The target is adenylate kinase isoenzyme 6 from Bilateria.

Target sequence: MKLPNILLTGTPGVGKTTLGKELASRSGLKYVNVGDLAREGHLYDGYDEEYGCPILDEDRVVDELEPQMTEGGVIVDYHGCDFFPERWFHIVFVLRTDNGILYKRLETRGYHEKKLQDNIQCEIFQVLYEEAMASYKEEIVHQLPSNEPEQLEDNINQISKWIEQWVKDHNP

Starting minibinder sequence: RKELAEKFYEALQSYVEDMSDDPDFLEKLSPTFKEMVEAFLDYTDGDEDPDAGDLLSFIRSVLRGPIRRRLI

Modelled complex:
Amino acid sequence: MKLPNILLTGTPGVGKTTLGKELASRSGLKYVNVGDLAREGHLYDGYDEEYGCPILDEDRVVDELEPQMTEGGVIVDYHGCDFFPERWFHIVFVLRTDNGILYKRLETRGYHEKKLQDNIQCEIFQVLYEEAMASYKEEIVHQLPSNEPEQLEDNINQISKWIEQWVKDHNP
Amino acid sequence: RKELAEKFYEALQSYVEDMSDDPDFLEKLSPTFKEMVEAFLDYTDGDEDPDAGDLLSFIRSVLRGPIRRRLI
Repeated sequence: MKLPNILLTGTPGVGKTTLGKELASRSGLKYVNVGDLAREGHLYDGYDEEYGCPILDEDRVVDELEPQMTEGGVIVDYHGCDFFPERWFHIVFVLRTDNGILYKRLETRGYHEKKLQDNIQCEIFQVLYEEAMASYKEEIVHQLPSNEPEQLEDNINQISKWIEQWVKDHNP
Repeated sequence: RKELAEKFYEALQSYVEDMSDDPDFLEKLSPTFKEMVEAFLDYTDGDEDPDAGDLLSFIRSVLRGPIRRRLI
């Protein structure tokens, strides 16, 4: 049975993880959090002394995920997308959160100073939406509002219907 | 230089006003916008006639580094 691959992307704090886990639970697709994958597999290529954090090894992430992505039926969750092979994804969702709401969410997570400023500016200037539009065909890139719990449920329902239709279309 | 900087600063303010109605939010970001414009003008120094699209592209490229590669 052929199953679709889905990318969930967007600024940290927009709700990718919550949506991805719920979609996986309802659809039976596999959920992959790239951040968790990197930590568990030590998929690092150096350390950034200025920010005090590991640097993601994008090539090793791609190598690690390639077998699953070839099998299909994977929901990938990450705040970047330009290093993934374009052929991996059948659809891309960019979650968007209103600036004021996102600011409060990031403060609640303990973000402050430069980290808070950089991440909120990332959403203001639509950095991840523009990255997705530059990396994939525009017809497979969709923005989703992610401000309220009601929108989360609407998004789950719409994507679940898309998955059902995609499976129907590719498994005649 | 100063007239060009003011032009680009005003373009950023207009862009953010279109994206948010909260004046307190805009005020919090104002110092950062001036830094962004000055960095952009230094980046294009001696170059042709940059426009607002060039500024936005520059800002996005600067912001991608910290976000894309790091586990934040």

All structures and binding effects described here are predicted by computer, and none has been measured in a laboratory.

## K28E+P66K+I72A

How does K28E+P66K+I72A compare with the starting binder? The mutant is predicted to bind better and becomes the current lead. In the binder's helix 3, P66 rested against target Y51, whereas K66 forms a salt bridge with target D118. Binder positions 28 and 72 only graze the target, before and after. Elsewhere, binder V16 gains packing on target I124 and F125, though some other contacts lapse. The new charge pair is a plausible benefit, but the three mutations are not tested separately.

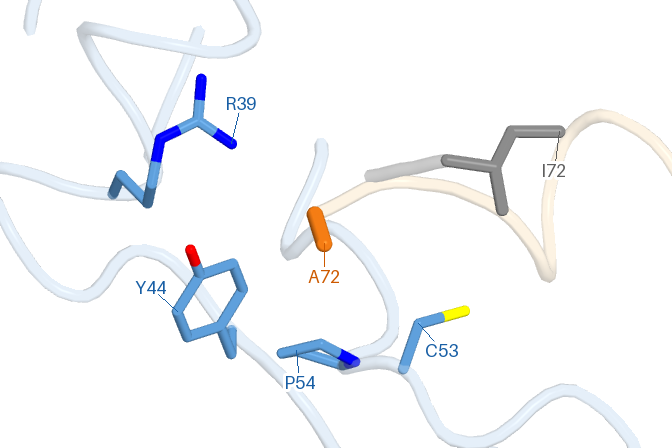
I72A near target R39, Y44, C53 and P54, with the old binder laid onto the new pose, the old side chain gray, the new one orange and target residues blue. Here and below, any dashes link polar atoms that lie close in one sampled model; the text goes by what most predictions agree on, which may be fewer bonds.

## A72P

What does A72P do at the binder's C-terminus? Predicted binding is about the same, so the lead keeps A72. The alanine only brushes target R39, while proline packs against target H79. This added contact at the end of the tail brings no evident advantage.

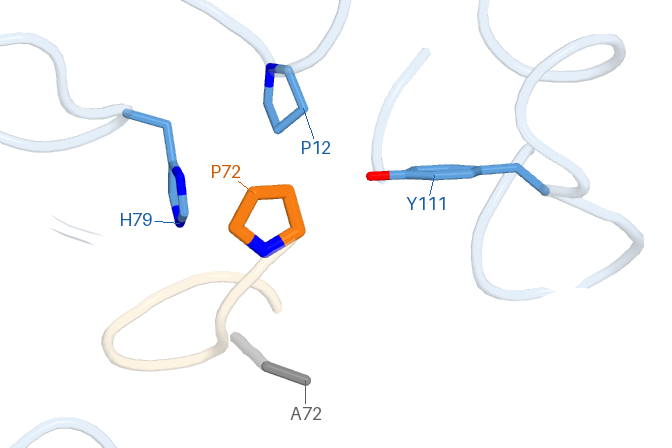
A72P near target P12, H79 and Y111, with the old binder laid onto the new pose.

## Y15W+F25Y+R60Y

What comes of Y15W+F25Y+R60Y, with a mutation in each helix? The mutant is far inferior by the score and is dropped. Binder W15 adds contact with target I124, and binder Y25 hydrogen-bonds to target N99 but leaves I120. Binder Y60 still lies against target V127 and E130, yet lacks arginine's hydrogen bond to the target's F125 backbone. Losing that bond may matter, although any of the three mutations could contribute.

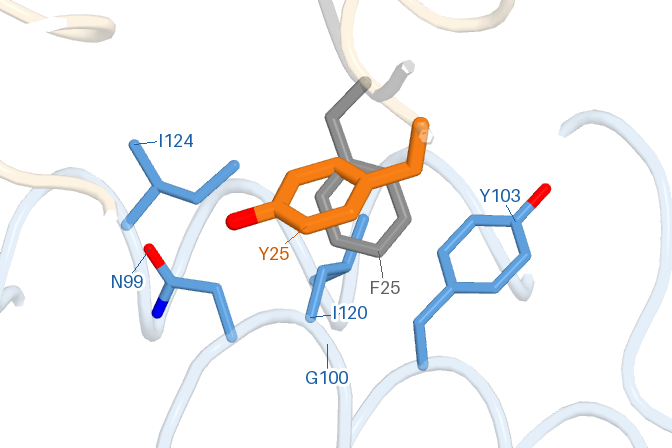
F25Y with target N99, G100, Y103, I120 and I124.

## L12D+I67R+R70Y

How does the binder respond to L12D+I67R+R70Y? It is predicted to bind far worse, with no reliable placement on the target, and the lead stands. In the lead, binder L12 packs on target F125, binder I67 on target H79 and C122, and binder R70 pairs with target D118. The mutant puts charges at two nonpolar contacts and removes a salt-bridge partner. These are plausible costs, but without a trustworthy model they remain inferences.

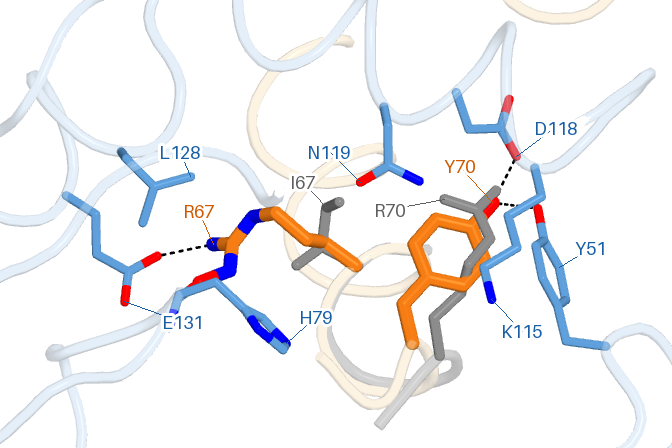
R70Y and I67R with target Y51, H79, K115, D118, N119, L128 and E131.

## Y15F+F33I+R69L

Where does Y15F+F33I+R69L stand? It is inferior to the current lead by the score and is not kept. Binder F15 packs on target F125 as tyrosine did, but I33 in the binder's helix 2 no longer holds that ring. In the binder's tail, L69 still touches target D48 but cannot make arginine's salt bridges to D48 and E50. Either the lost aromatic packing or the lost charge could explain the decline.

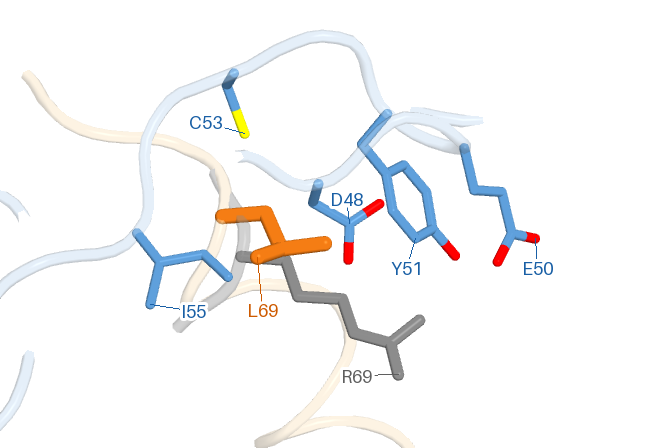
R69L with target D48, E50, Y51, C53 and I55.

## L29F

What is the effect of L29F in helix 2? The score is essentially unchanged, and the lead retains leucine. Binder L29 touches target Q117 and Q121, and the larger ring also reaches I120 and I124. Meanwhile, binder V16 loses target F125 and binder S20 loses its hydrogen bond to target N99, which may offset the broader packing.

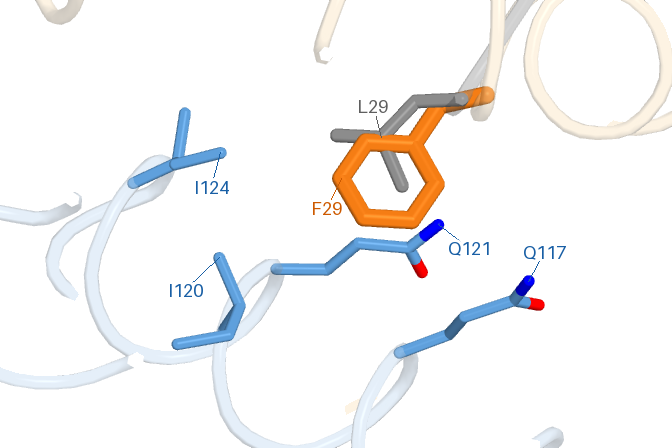
L29F with target Q117, I120, Q121 and I124.

## D24F

And D24F, earlier in the same helix? This mutant is predicted to bind better and takes over as the current lead. Binder D24 had no stable contact, whereas F24 packs against target Y103, a suitable partner for an aromatic ring. Neighboring binder F25 also reaches target I124, and binder D21 no longer sits close to the like-charged target D98. Although binder V16 loses its packing, the gain probably reflects a wider aromatic patch and less repulsion.

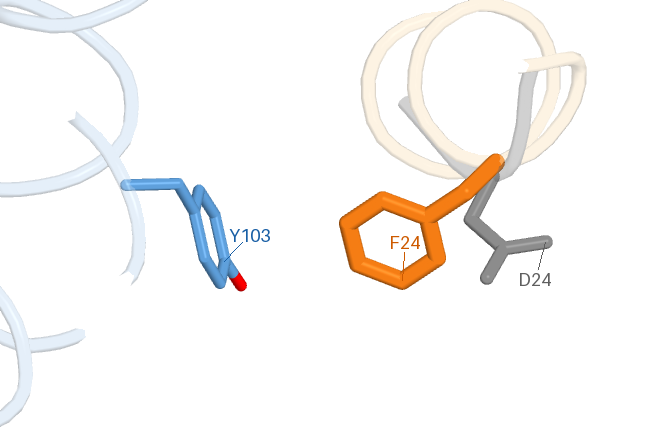
D24F with target Y103.

## F25I

What happens next door with F25I? Predicted binding hardly changes, and F25 stays. The binder's phenylalanine spans target N99, G100, Y103, I120 and I124, while isoleucine keeps only Y103. New packing by binder V16, E28 and K66 may compensate. The ring's broad footprint is evidently not essential in this setting.

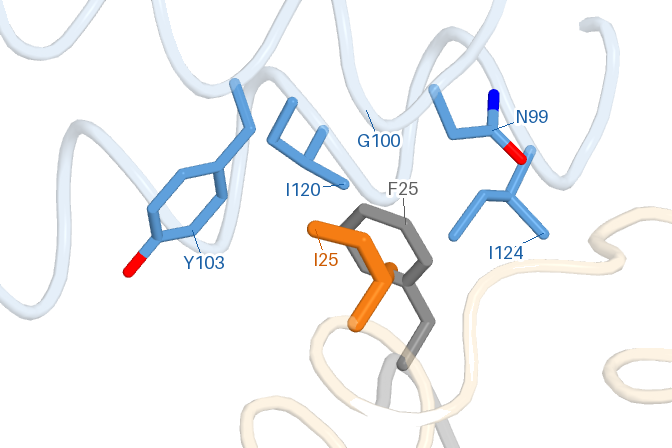
F25I with target N99, G100, Y103, I120 and I124.

## K66R+I67K+R70K

How does K66R+I67K+R70K fare where helix 3 meets the tail? It is predicted to bind far worse, so the lead is unchanged. Binder R66 preserves the salt bridge to target D118. Binder K67 keeps the backbone hydrogen bond to target H79 but loses isoleucine's packing on P12, N119 and C122. Binder K70 gives up arginine's contacts with target Y51, K115 and D118. Positions 67 and 70 are the likelier causes, suggesting that positive charge cannot substitute for fit.

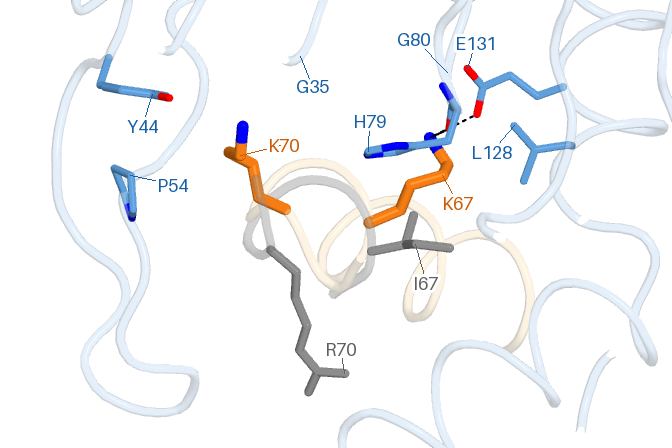
R70K and I67K with target G35, Y44, P54, H79, G80, L128 and E131.

## M19Q

What does M19Q change in helix 1? The mutant is level with the current lead by the score and is not adopted. Binder M19 packs on target Q126, which glutamine only skims. Binder Y15 gains a hydrogen bond to that same residue, while binder R68 loses its salt bridge to target E131, so the changes may roughly cancel.

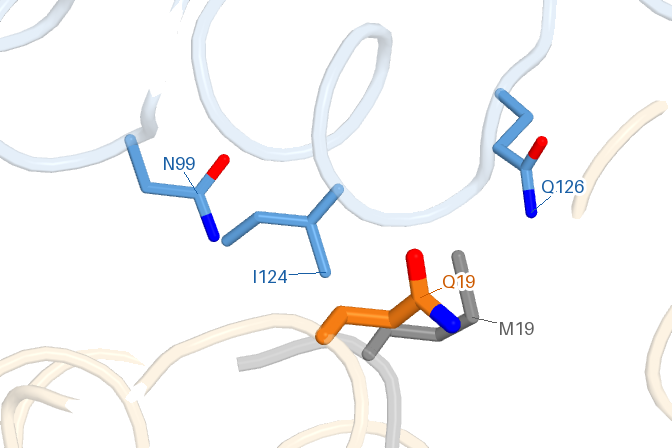
M19Q with target N99, I124 and Q126.

## T32D

How does T32D in helix 2 affect the prediction? Binding is expected to stay about the same, and the lead keeps threonine. Binder T32 hydrogen-bonds to target Q121, and aspartate accepts hydrogen bonds from both Q117 and Q121. A carboxylate suits these amides, but binder R68 again loses target E131 and no net gain emerges.

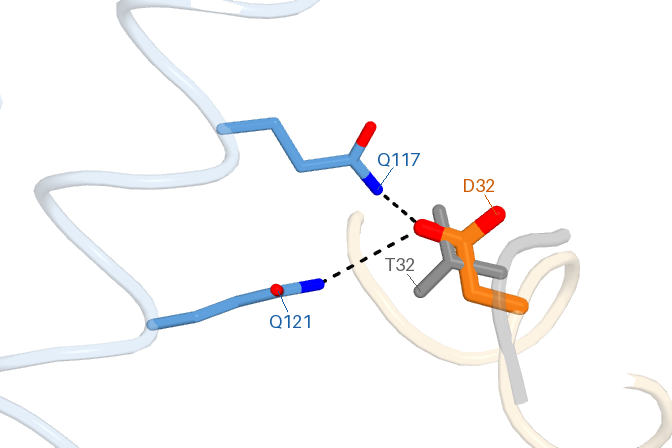
T32D with target Q117 and Q121.

## L12Q+F25M+R64P

What follows from L12Q+F25M+R64P? By the score it is far inferior, and it is set aside. Binder Q12 still touches target F125 and adds a hydrogen bond to Q121, but binder M25 holds none of phenylalanine's contacts. Binder P64 loses arginine's packing on target V127 and E131, and proline may also distort helix 3. Since F25I was tolerated, the proline is a reasonable suspect, though its effect is not isolated.

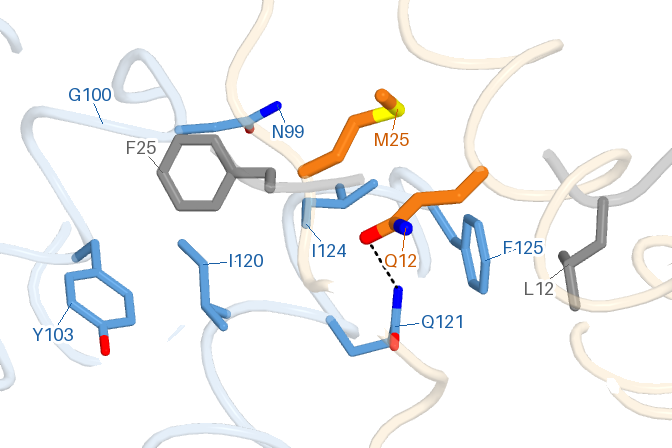
F25M and L12Q with target N99, G100, Y103, I120, Q121, I124 and F125.

## L12V+L63P+I67S

How does L12V+L63P+I67S compare? Predicted binding is far worse, no dependable pose emerges, and the lead remains. In the lead, binder L12 and L63 both pack on target F125, with L63 also against Q121 and V127, while binder I67 fits among target P12, H79, N119 and C122. Shrinking these side chains and placing proline in a helix probably undermines the nonpolar center of the interface.

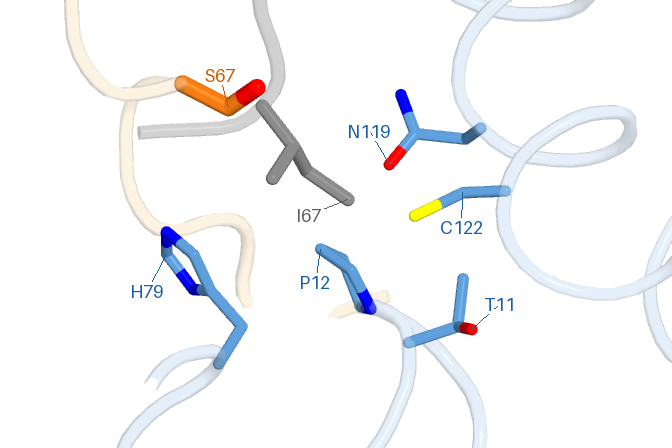
I67S near target T11, P12, H79, N119 and C122, with the mutant laid onto the earlier design's pose.

## M19Q+L29F+T32D

What do three previously tried mutations do together as M19Q+L29F+T32D? The combination is superior by the score and becomes the current lead. Binder Q19 trades methionine's packing for a hydrogen bond to target Q126. Binder F29 covers target Q117, I120, Q121 and I124, where leucine touched only Q121, and binder D32 keeps the hydrogen bond to Q121. In addition, binder Y15 bonds to target Q126 and binder V16 regains target I124 and F125. Each mutation was neutral alone (L29F in an earlier lead), so small benefits may be adding up.

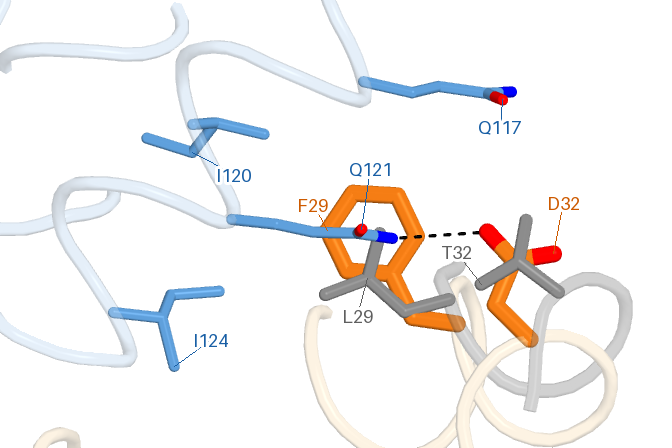
L29F and T32D with target Q117, I120, Q121 and I124.

## F25I+F33G+I67S

What is the result of F25I+F33G+I67S? The mutant is predicted to bind far worse and is discarded. Binder I25 retains only target Y103, binder G33 has no side chain to meet target F125, and binder S67 only grazes target C122, where isoleucine packed. Binder F29 also shifts toward target F125 and away from Q117, I120 and I124. F25I alone was neutral in an earlier lead, which points toward positions 33 and 67 or the accumulated loss of packing.

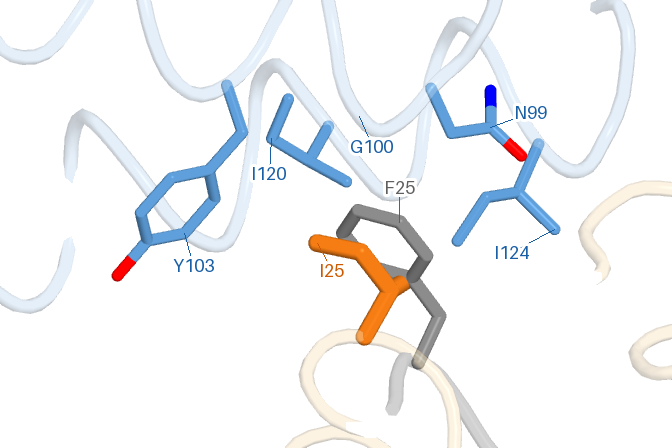
F25I with target N99, G100, Y103, I120 and I124.

## R69E

What does the charge reversal R69E do in the tail? It is predicted to bind worse, so arginine stays. In the current lead, binder R69 forms a salt bridge with target D45, packs on I55, L56 and E58, and hydrogen-bonds to the L56 backbone. Glutamate loses all of this, and binder R68 loses its salt bridge to target E58. This acidic surface seems to favor a positive side chain, consistent with the earlier mutant containing R69L.

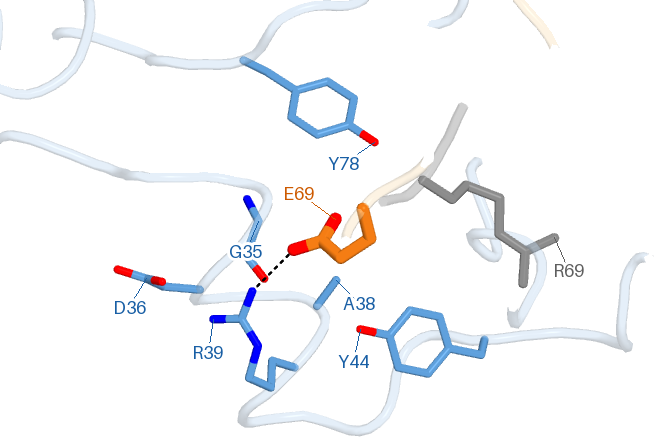
R69E near target G35, D36, A38, R39, Y44 and Y78, with the old binder laid onto the new pose.

## L12R+F25W+I59L

How does L12R+F25W+I59L turn out? It is far inferior by the score and does not replace the lead. Binder R12 and L59 still touch target F125, and binder W25 keeps phenylalanine's partners, so the mutated residues' contacts do not explain the drop. A charge beside target F125 may be costly, or the new shapes may disturb neighbors: binder V16, F29 and D32 lose contact with target F125, I124 and Q121, respectively.

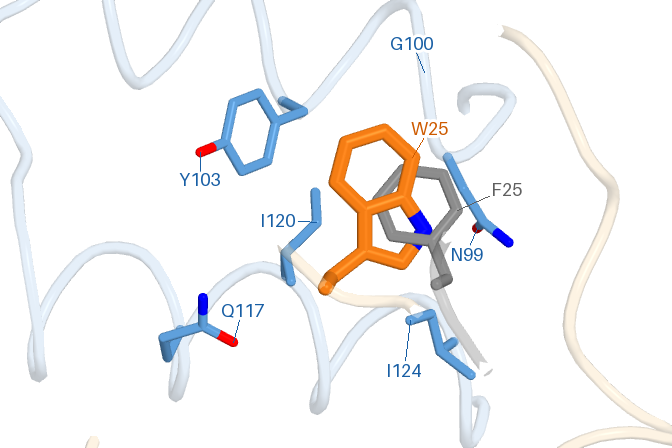
F25W with target N99, G100, Y103, Q117, I120 and I124.

## The design and its target

Which design is best overall? It carries K28E+P66K+I72A, D24F and M19Q+L29F+T32D, and is predicted to bind far better than the starting binder, with a confidently modelled interface.

Final sequence: RKELAEKFYEALQSYVEDQSDDPFFLEEFSPDFKEMVEAFLDYTDGDEDPDAGDLLSFIRSVLRGKIRRRLA

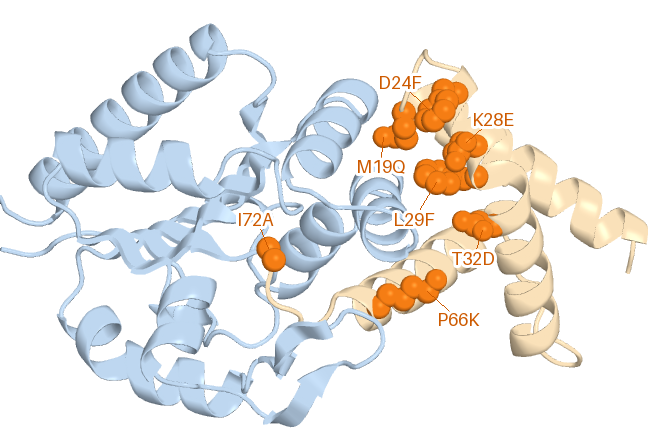
The whole final complex, with the target pale blue, the binder pale orange and side chains that differ from the start as orange spheres.

What does this target want from a binder? The predictions favor a nonpolar enclosure for target F125, supplied by binder L12, Y15, V16, F33, L56, I59 and L63, with binder I67 against nearby target C122. They favor an aromatic ring at binder position 24 for target Y103. Binder F25 and F29 extend this packing across target I120 and I124, although isoleucine can serve at 25 and the ring at 29 helps only in combination.

Around that center, the predictions favor hydrogen-bonding side chains: binder Y15 and Q19 for target Q126, binder D32 for target Q121, and binder R60 for the target's F125 backbone. Positive residues at binder positions 64, 66 and 68 to 70 meet target acids, including D45, D48, E58, D82, D118 and E131. The tail's exact partners vary between models, and R69 has the most direct support.

The clearest change to avoid is a negative charge at binder position 69. The predictions also disfavor charged or smaller residues at binder positions 12 and 67, losing the ring at 33, and proline at 63 or 64, though these warnings all come from mutants with several changes at once.